# Side-chain recognition in an antibody Fv modelled against CopZ

The target was the copper chaperone CopZ, and the starting binder was an antibody Fv of 237 residues.

Target sequence: MEKAILKVEGMSCSHCEKAVKNAAGSIDGVKSVEVDLSAKTVTVEYDPNAASLDAICDAIEDQGYDVERP

Starting design: VH: QVQLVQSGGGVVQPRRSLRLSCAASGFTFSSSFMHWVRQAPGKGLEWVAVINLDGSEKYYADSVKGRFTVSRDNSKNTLYLQMNSLRAEDTSVYYCARQETVTGNIYANQRGFDTWGQGTLVTVSS VL: QPVLTQPPSASGSPGQRVTISCSGSSSNIGKQRVNWYQQLPGTAPKLLIYSNNRRPSGVPDRFSGSKSGTSASLAISGLQSEDEAVYYCAAKEGFGTADIVFGGGTKLTVL

Predicted structure:
């Protein structure tokens, strides 16, 4: 399991939090997704053998947000 | 049918001005980011400008900052590019292009330019 | 000079597979998704691939995209004479920017 903290611009409300959790959380190999709206971060725990960080970031960006990839 | 129809090109002398128009139909114009992209004769594509849904945010390539202004009139479904202080190196075919967005965040939506106008030639000749 | 580097030309015979490379940096291709455009002679560009490897409706599945590190690749299988065009890669310049950067274009000739 790896943990990544992603800076994500454009999340302004609880609607945004749910969209991000659902999108990132639906990727096989993602264990948990936590959104901090005030810090503008998304924390993901995932199995790097089953999911790539790029795929997780792509899923968040598909919801209309800008993700700073590590 | 989604369509962008351009007008306003021509031959102008250096340091003069020209305004390009791009008329949209077949989609909700106010829900899309709009871009200008240019192509010098025999050369590649160069991104010029973007404008968000309501025109409150605009960004420009360094090569045109301070000289070009992008604008939109959502009541007329029309995108504009005001080009001032024109130079010979501004000679290009200018394309308008649509970029779909989910949230209206101008930094985020990395979908491509899925609809392009036919192009308008601007020649700056001394 | 274009920010993204493409070979200026490529060629193949009908039915063959051709790849076109696009090389960038960590801030663009390394961390941003790549789009590809096809420009047929005398026409506006057309979106061919977006988000690295996704095809818009109407684009045949013989066109495919991939990305690894700071490089992207467009593959065209089953090459046809109508594929003769200039191909451009594009990406956002970086996080927190709206700027788009293009490759210099690759002219594909079908022999």
């Amino acid at each position: 399991m790896e943990k990544a903290i992603l800076k994500v611009e454009g999340m302004s409300c609880s609607h945004c939090e749910k969209a991000v959790k659902n999108a990132a959380g639906s990727i096989d190999g993602v264990k948990s997704v936590e959104v901090d709206l005030s810090a503008k971060t998304v924390t993901v725990e995932y199995d790097p053998n089953a999911a790539s960080l790029d795929a997780i970031c792509d899923a968040i960006e598909d919801q209309g947000y800008d993700v700073e990839r590590p | 049918q989604v369509q962008l129809v351009q007008s306003g090109g021509g031959v102008v002398q250096p340091r003069r001005s020209l305004r390009l128009s791009c008329a949209a139909s077949g989609f909700t114009f106010s829900s899309s980011f709009m871009h200008w992209v240019r192509q010098a004769p025999g050369k590649g594509l160069e991104w010029v400008a973007v404008i968000n849904l309501d025109g409150s945010e605009k960004y420009y390539a360094d090569s045109v900052k301070g000289r070009f202004t992008v604008s939109r009139d959502n009541s007329k479904n029309t995108l504009y590019l005001q080009m001032n202080s024109l130079r010979a190196e501004d000679t290009s075919v200018y394309y308008c292009a649509r970029q779909e967005t989910v949230t209206g965040n101008i930094y985020a939506n990395q979908r491509g330019f899925d609809t392009w106008g036919q192009g308008t030639l601007v020649t700056v000749s001394s | 000079q274009p920010v993204l580097t493409q070979p200026p030309s490529a060629s193949g015979s009908p039915g063959q597979r051709v790849t076109i490379s696009c090389s960038g940096s960590s801030s663009n291709i390394g961390k941003q998704r790549v789009n590809w455009y096809q420009q047929l002679p005398g026409t506006a560009p057309k979106l061919l691939i977006y988000s690295n490897n996704r095809r818009p409706s109407g684009v045949p599945d013989r066109f495919s995209g991939s990305k690894s590190g700071t490089s992207a690749s467009l593959a065209i299988s089953g090459l046809q004479s109508e594929d003769e065009a200039v191909y451009y890669c594009a990406a956002k310049e970086g996080f927190g920017t709206a700027d788009i950067v293009f490759g210099g274009g690759t002219k594909l000739t079908v022999l």

Residues are numbered sequentially along each chain, not by an antibody scheme. Binder residues carry the prefix VH or VL, and unprefixed residues belong to CopZ. All structures and binding effects described here were computed, and none was measured.

The Fv sat against an acidic surface formed by a helix bearing Asp58, Glu61 and Asp62, the following stretch from Gly64 to Arg69, and nearby Lys7 and Glu9. VL Arg33 and VL Arg54 faced the helix, VL Lys92 paired with Asp66, and VL Phe95 lay across both segments beside it. CDR-H3 made contacts around Gly64 and Tyr65.

Each design was compared with the template, meaning the best design up to that point, initially the starting Fv.

## VL Phe95Gln

VL Phe95, in CDR-L3, packed against Lys7, Glu9, Asp66, Val67 and Glu68. With glutamine in its place, predicted binding was reduced, and no reliable pose emerged. A flexible amide probably could not replace the broad, nonpolar face of the phenyl ring.

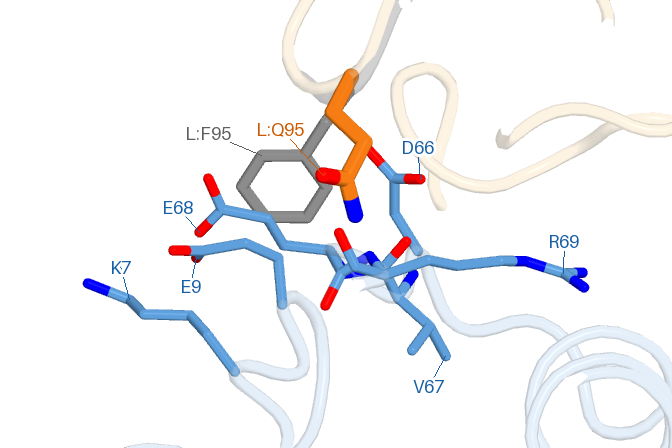
VL Phe95Gln is overlaid on the template's pose near Lys7, Glu9 and Asp66 to Arg69, with the old side chain gray, the new one orange and target residues blue. In every panel, a dashed line is a polar contact in that particular model; the text goes by what most predictions agree on, which may be fewer bonds.

## VL Lys31Val

In CDR-L1, VL Lys31 rested against Arg69. Valine reduced predicted binding and left the docking uncertain. Although it removed a positive charge near an arginine, its short, branched side chain may have lacked the reach of lysine's methylene groups.

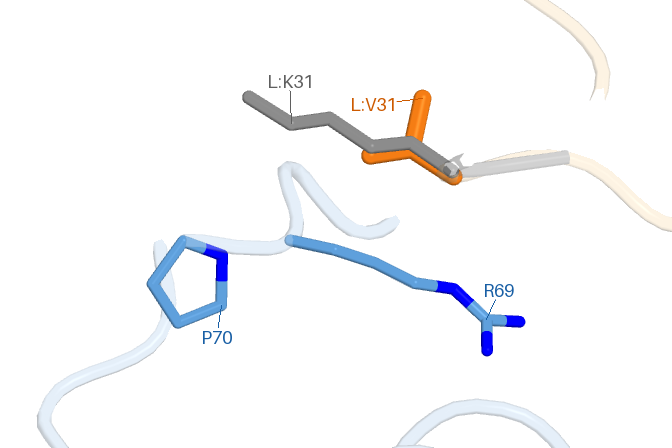
VL Lys31Val is overlaid on the template's pose beside Arg69 and Pro70.

## VL Arg33Gln

VL Arg33, also in CDR-L1, packed against Asp58 and formed salt bridges with Asp58, Glu61 and Asp62, despite the like charge of Arg69 nearby. Predicted binding was reduced by glutamine, and the Fv could not be placed with confidence. A neutral amide was presumably a poor substitute for a guanidinium group among clustered carboxylates.

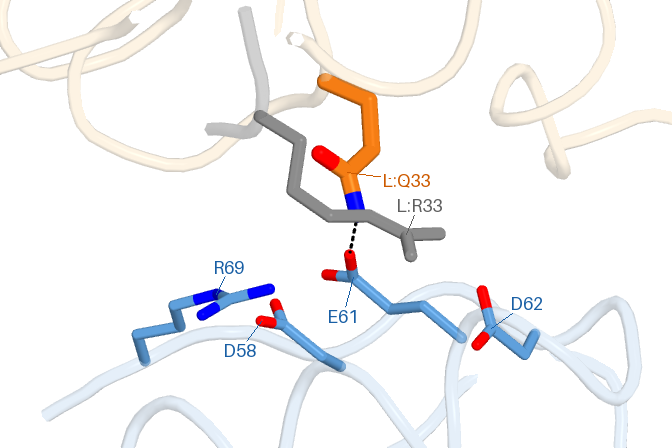
VL Arg33Gln is shown with Asp58, Glu61, Asp62 and Arg69.

## VL Arg33Lys

Lysine kept the positive charge with which VL Arg33 engaged the helix acids. This design had reduced predicted binding and no dependable pose. Charge alone thus seemed insufficient: arginine reaches farther and spreads its hydrogen-bond donors over a plane, which suits several partners at once.

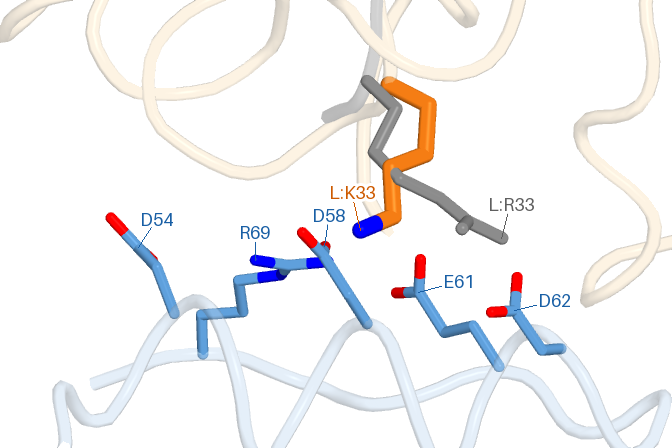
VL Arg33Lys is overlaid on the template's pose among Asp54, Asp58, Glu61, Asp62 and Arg69.

## VL Phe95Glu

Glutamate replaced the ring that spanned Lys7, Glu9 and Asp66 to Glu68. Predicted binding was reduced, with no settled pose. Any attraction to Lys7 was probably outweighed by lost packing and by repulsion from the surrounding acids.

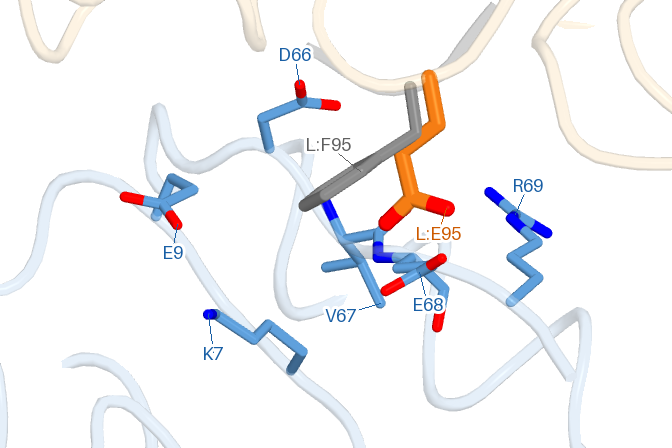
VL Phe95Glu is overlaid on the template's pose with Lys7, Glu9 and Asp66 to Arg69.

## VL Phe95His

Histidine offered a different aromatic ring to the patch around Val67 that VL Phe95 covered. The substitution reduced predicted binding and gave no trustworthy complex. Imidazole is smaller and more polar than phenyl, so all three replacements pointed to a need for a large hydrophobic surface.

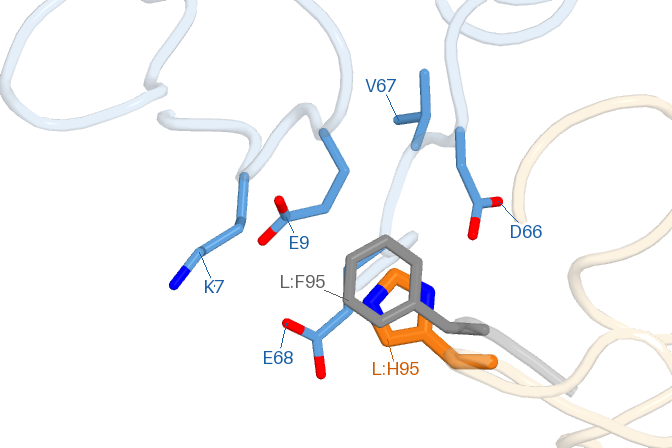
VL Phe95His is overlaid on the template's pose against Lys7, Glu9, Asp66, Val67 and Glu68.

## VL Gly96Ala

VL Gly96, in CDR-L3, hydrogen-bonded to Asp66 through its backbone. Adding a methyl group reduced predicted binding, and the pose became uncertain. Alanine can make the same backbone bond, so the contacts did not explain the result.

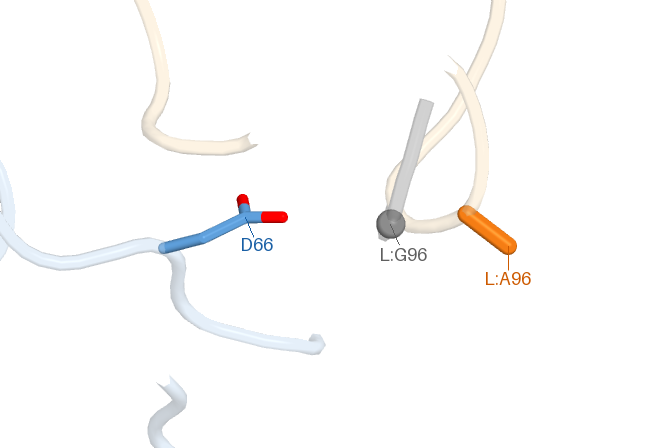
VL Gly96Ala is overlaid on the template's pose next to Asp66.

## VL Arg54Thr

From CDR-L2, VL Arg54 formed a salt bridge with Asp62. Threonine led to reduced predicted binding, without a convincing pose. Being short and neutral, it could not retain an ion pair that may have steadied this template.

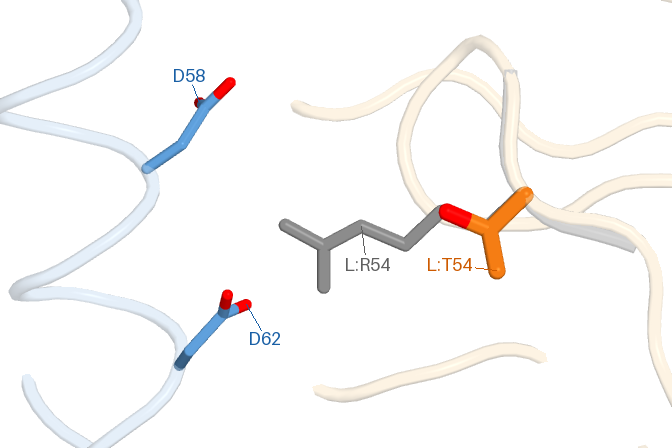
VL Arg54Thr is overlaid on the template's pose near Asp58 and Asp62.

## VL Arg33Thr

A small hydroxyl-bearing residue took the place of the arginine bridging Asp58, Glu61 and Asp62. Predicted binding was reduced, and no clear docking was found. Threonine likely lacked both the length and the charge to serve this cluster.

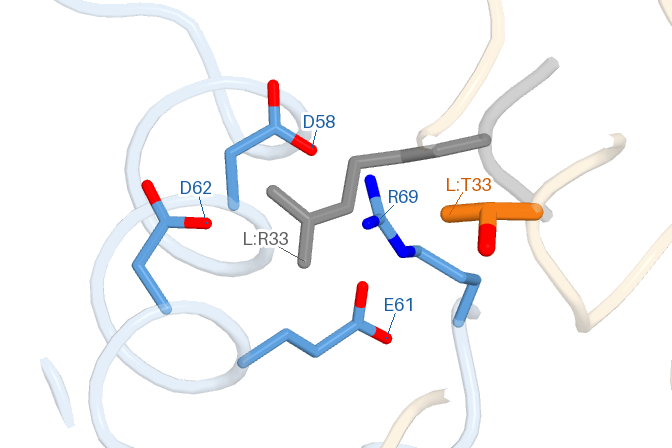
VL Arg33Thr is shown facing Asp58, Glu61, Asp62 and Arg69.

## VH Asn105Thr

VH Asn105, in CDR-H3, hydrogen-bonded to the backbone of Glu9. With threonine, predicted binding was greatly improved, and this design became the template.

VH Thr105 packed against Tyr65 and formed a main-chain hydrogen bond with the backbone of Gly64. Meanwhile, VH Thr103 gave up its hydrogen bond and packing with Gly64, and the salt bridge between VL Arg54 and Asp62 disappeared. The branched side chain may have favored a loop conformation that fitted Gly64 and Tyr65 well enough to outweigh those losses.

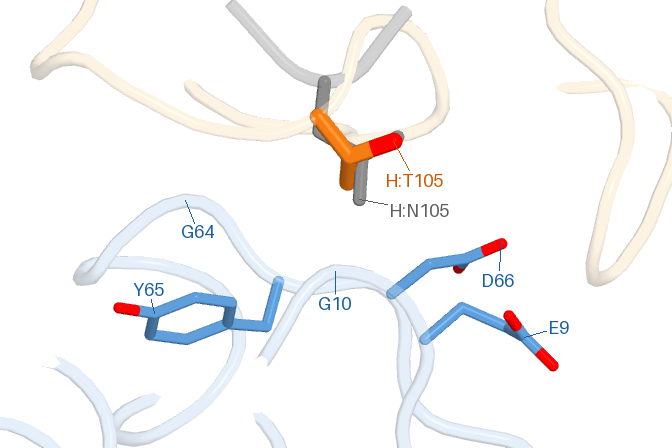
VH Asn105Thr is shown with Glu9, Gly10, Gly64, Tyr65 and Asp66.

## VH Val102Glu

VH Val102 had touched Gln63 in the starting design but had no persistent target contact in the new template. Glutamate at this CDR-H3 position reduced predicted binding. It found no stable partner either, so direct contacts offered no explanation, although added negative charge near an acidic surface may have contributed.

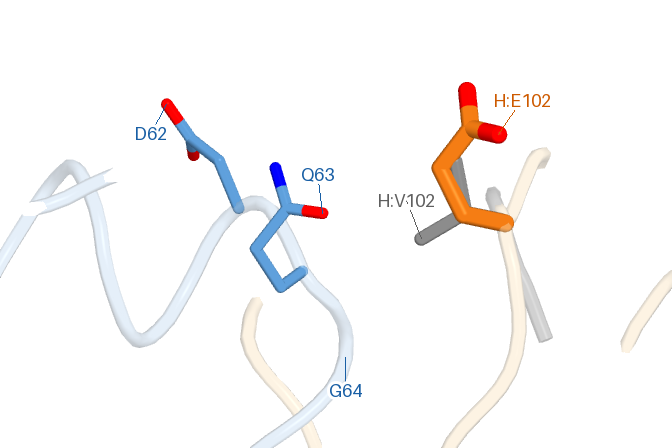
VH Val102Glu is shown near Asp62, Gln63 and Gly64.

## VL Gly96Lys

In the template carrying VH Thr105, VL Gly96 still made its backbone hydrogen bond to Asp66. Lysine improved predicted binding, and the substitution was carried forward in the template.

VL Lys96 kept that bond while packing against Glu9 and forming a salt bridge with it. The gain probably came from a long, cationic side chain reaching an acid that alanine could not pair with. The two substitutions were made in different templates, however, so the comparison was imperfect.

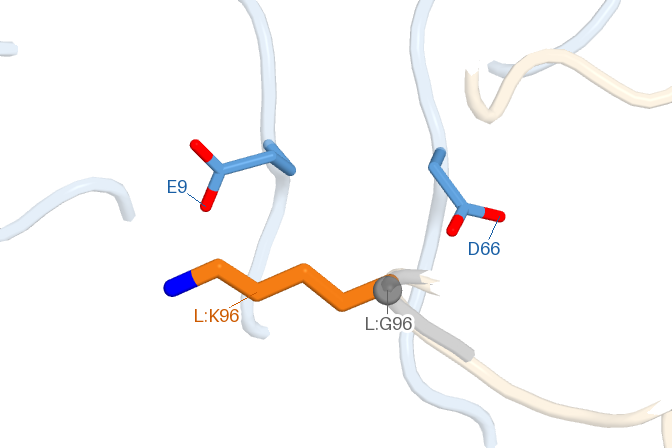
VL Gly96Lys is shown with Glu9 and Asp66.

## VH Gly104Glu

VH Gly104, in CDR-H3, only grazed Gly64. Predicted binding was reduced when it became glutamate.

The new side chain made no lasting target contact, and VH Thr105 lost its hold on Gly64 and Tyr65. The earlier contacts of VH Thr103 with Gly64 and of VL Arg54 with Asp62 returned. Glycine may therefore have permitted the backbone shape that positioned its neighbor.

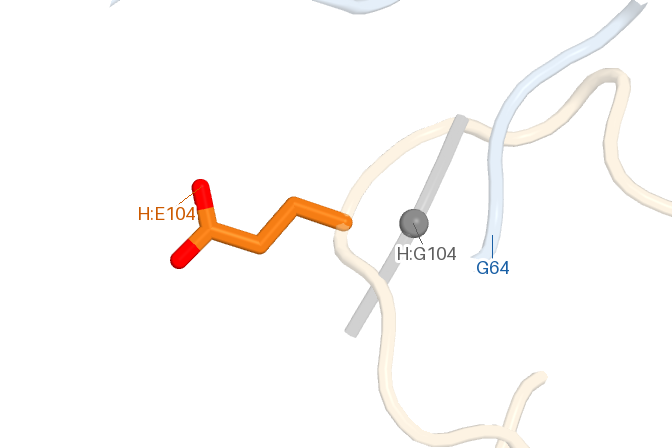
VH Gly104Glu is shown beside Gly64.

## VL Thr97Gly

VL Thr97, in CDR-L3, made only marginal contact with Asp66. Removing its side chain greatly reduced predicted binding and left no credible pose. So light a contact did not account for the effect; glycine perhaps loosened the loop presenting VL Phe95 and VL Lys96.

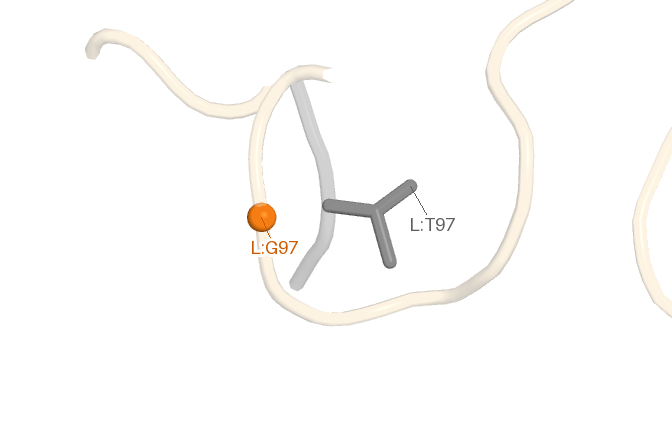
VL Thr97Gly is shown with no target residue close enough to be drawn.

## VL Arg33Val

VL Arg33 still paired with Asp58, Glu61 and Asp62 in this template. With valine, predicted binding was sharply reduced, and the Fv had no well-defined placement. A short hydrocarbon side chain presumably left those carboxylates without compensation.

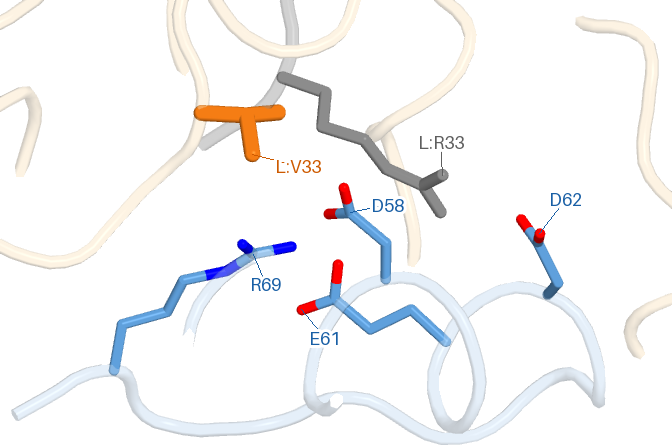
VL Arg33Val is shown with Asp58, Glu61, Asp62 and Arg69.

## VL Arg33Tyr

Tyrosine brought a large ring and a hydroxyl to the position where arginine paired with the helix acids. The result was greatly reduced predicted binding.

The pose shifted, with VL Tyr33 packing against Asp54, Asp58 and Arg69 and hydrogen-bonding to the latter two. VL Lys96 gained packing and a salt bridge with Asp66. However, VH Thr105 lost its hydrogen bond to Gly64, VH Ala108 its packing on Gly64, and VL Lys31 its packing on Arg69. The new contacts apparently could not repay these losses and that of the arginine's salt bridges.

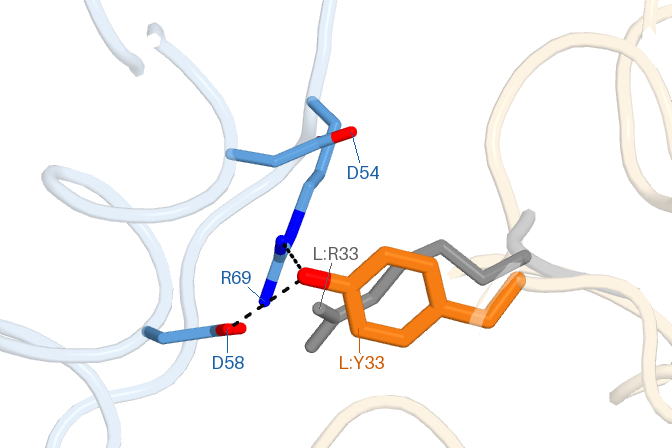
VL Arg33Tyr is shown with Asp54, Asp58 and Arg69, the previous binder overlaid on the new pose.

## The combined design, VH Asn105Thr/VL Gly96Lys

The best design overall carried these two substitutions. Its predicted binding was greatly improved over the start, although the modelled interface was only moderately confident.

Final design: VH: QVQLVQSGGGVVQPRRSLRLSCAASGFTFSSSFMHWVRQAPGKGLEWVAVINLDGSEKYYADSVKGRFTVSRDNSKNTLYLQMNSLRAEDTSVYYCARQETVTGTIYANQRGFDTWGQGTLVTVSS VL: QPVLTQPPSASGSPGQRVTISCSGSSSNIGKQRVNWYQQLPGTAPKLLIYSNNRRPSGVPDRFSGSKSGTSASLAISGLQSEDEAVYYCAAKEGFKTADIVFGGGTKLTVL

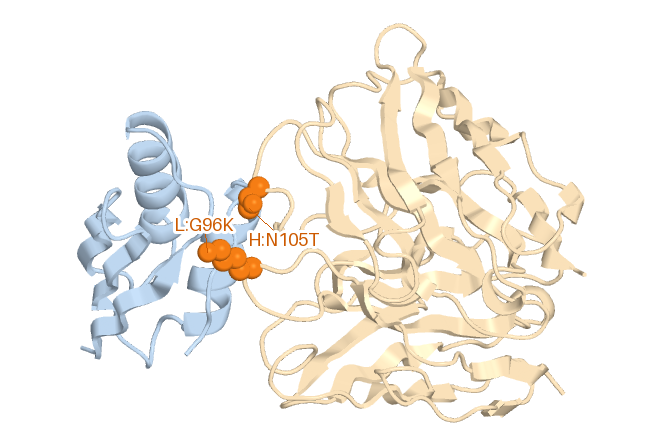
The whole final complex is shown with CopZ pale blue, the Fv pale orange and the side chains that differ from the start as orange spheres.

## What the predictions favored against CopZ

The predictions favored positive side chains with the reach and shape to meet particular acids. Arginine at VL 33 served Asp58, Glu61 and Asp62 better than any replacement tried, including lysine. Lysine at VL 96 engaged Glu9, while VL Lys92, never varied, paired with Asp66. The bridge from VL Arg54 appeared useful at the start but was absent from the best design.

Packing called for a large hydrophobic ring at VL 95, a long side chain such as lysine at VL 31 against Arg69, and threonine at VH 105 against Gly64 and Tyr65. VH Tyr107 and VH Ala108 added contacts but were not tested.

The predictions disfavored glutamate at VL 95, VH 102 and VH 104, smaller polar replacements for VL Phe95, and any exchange of VL Arg33 that was tried. They also favored keeping VH Gly104 and VL Thr97, which scarcely met the target but probably shaped the loops that did.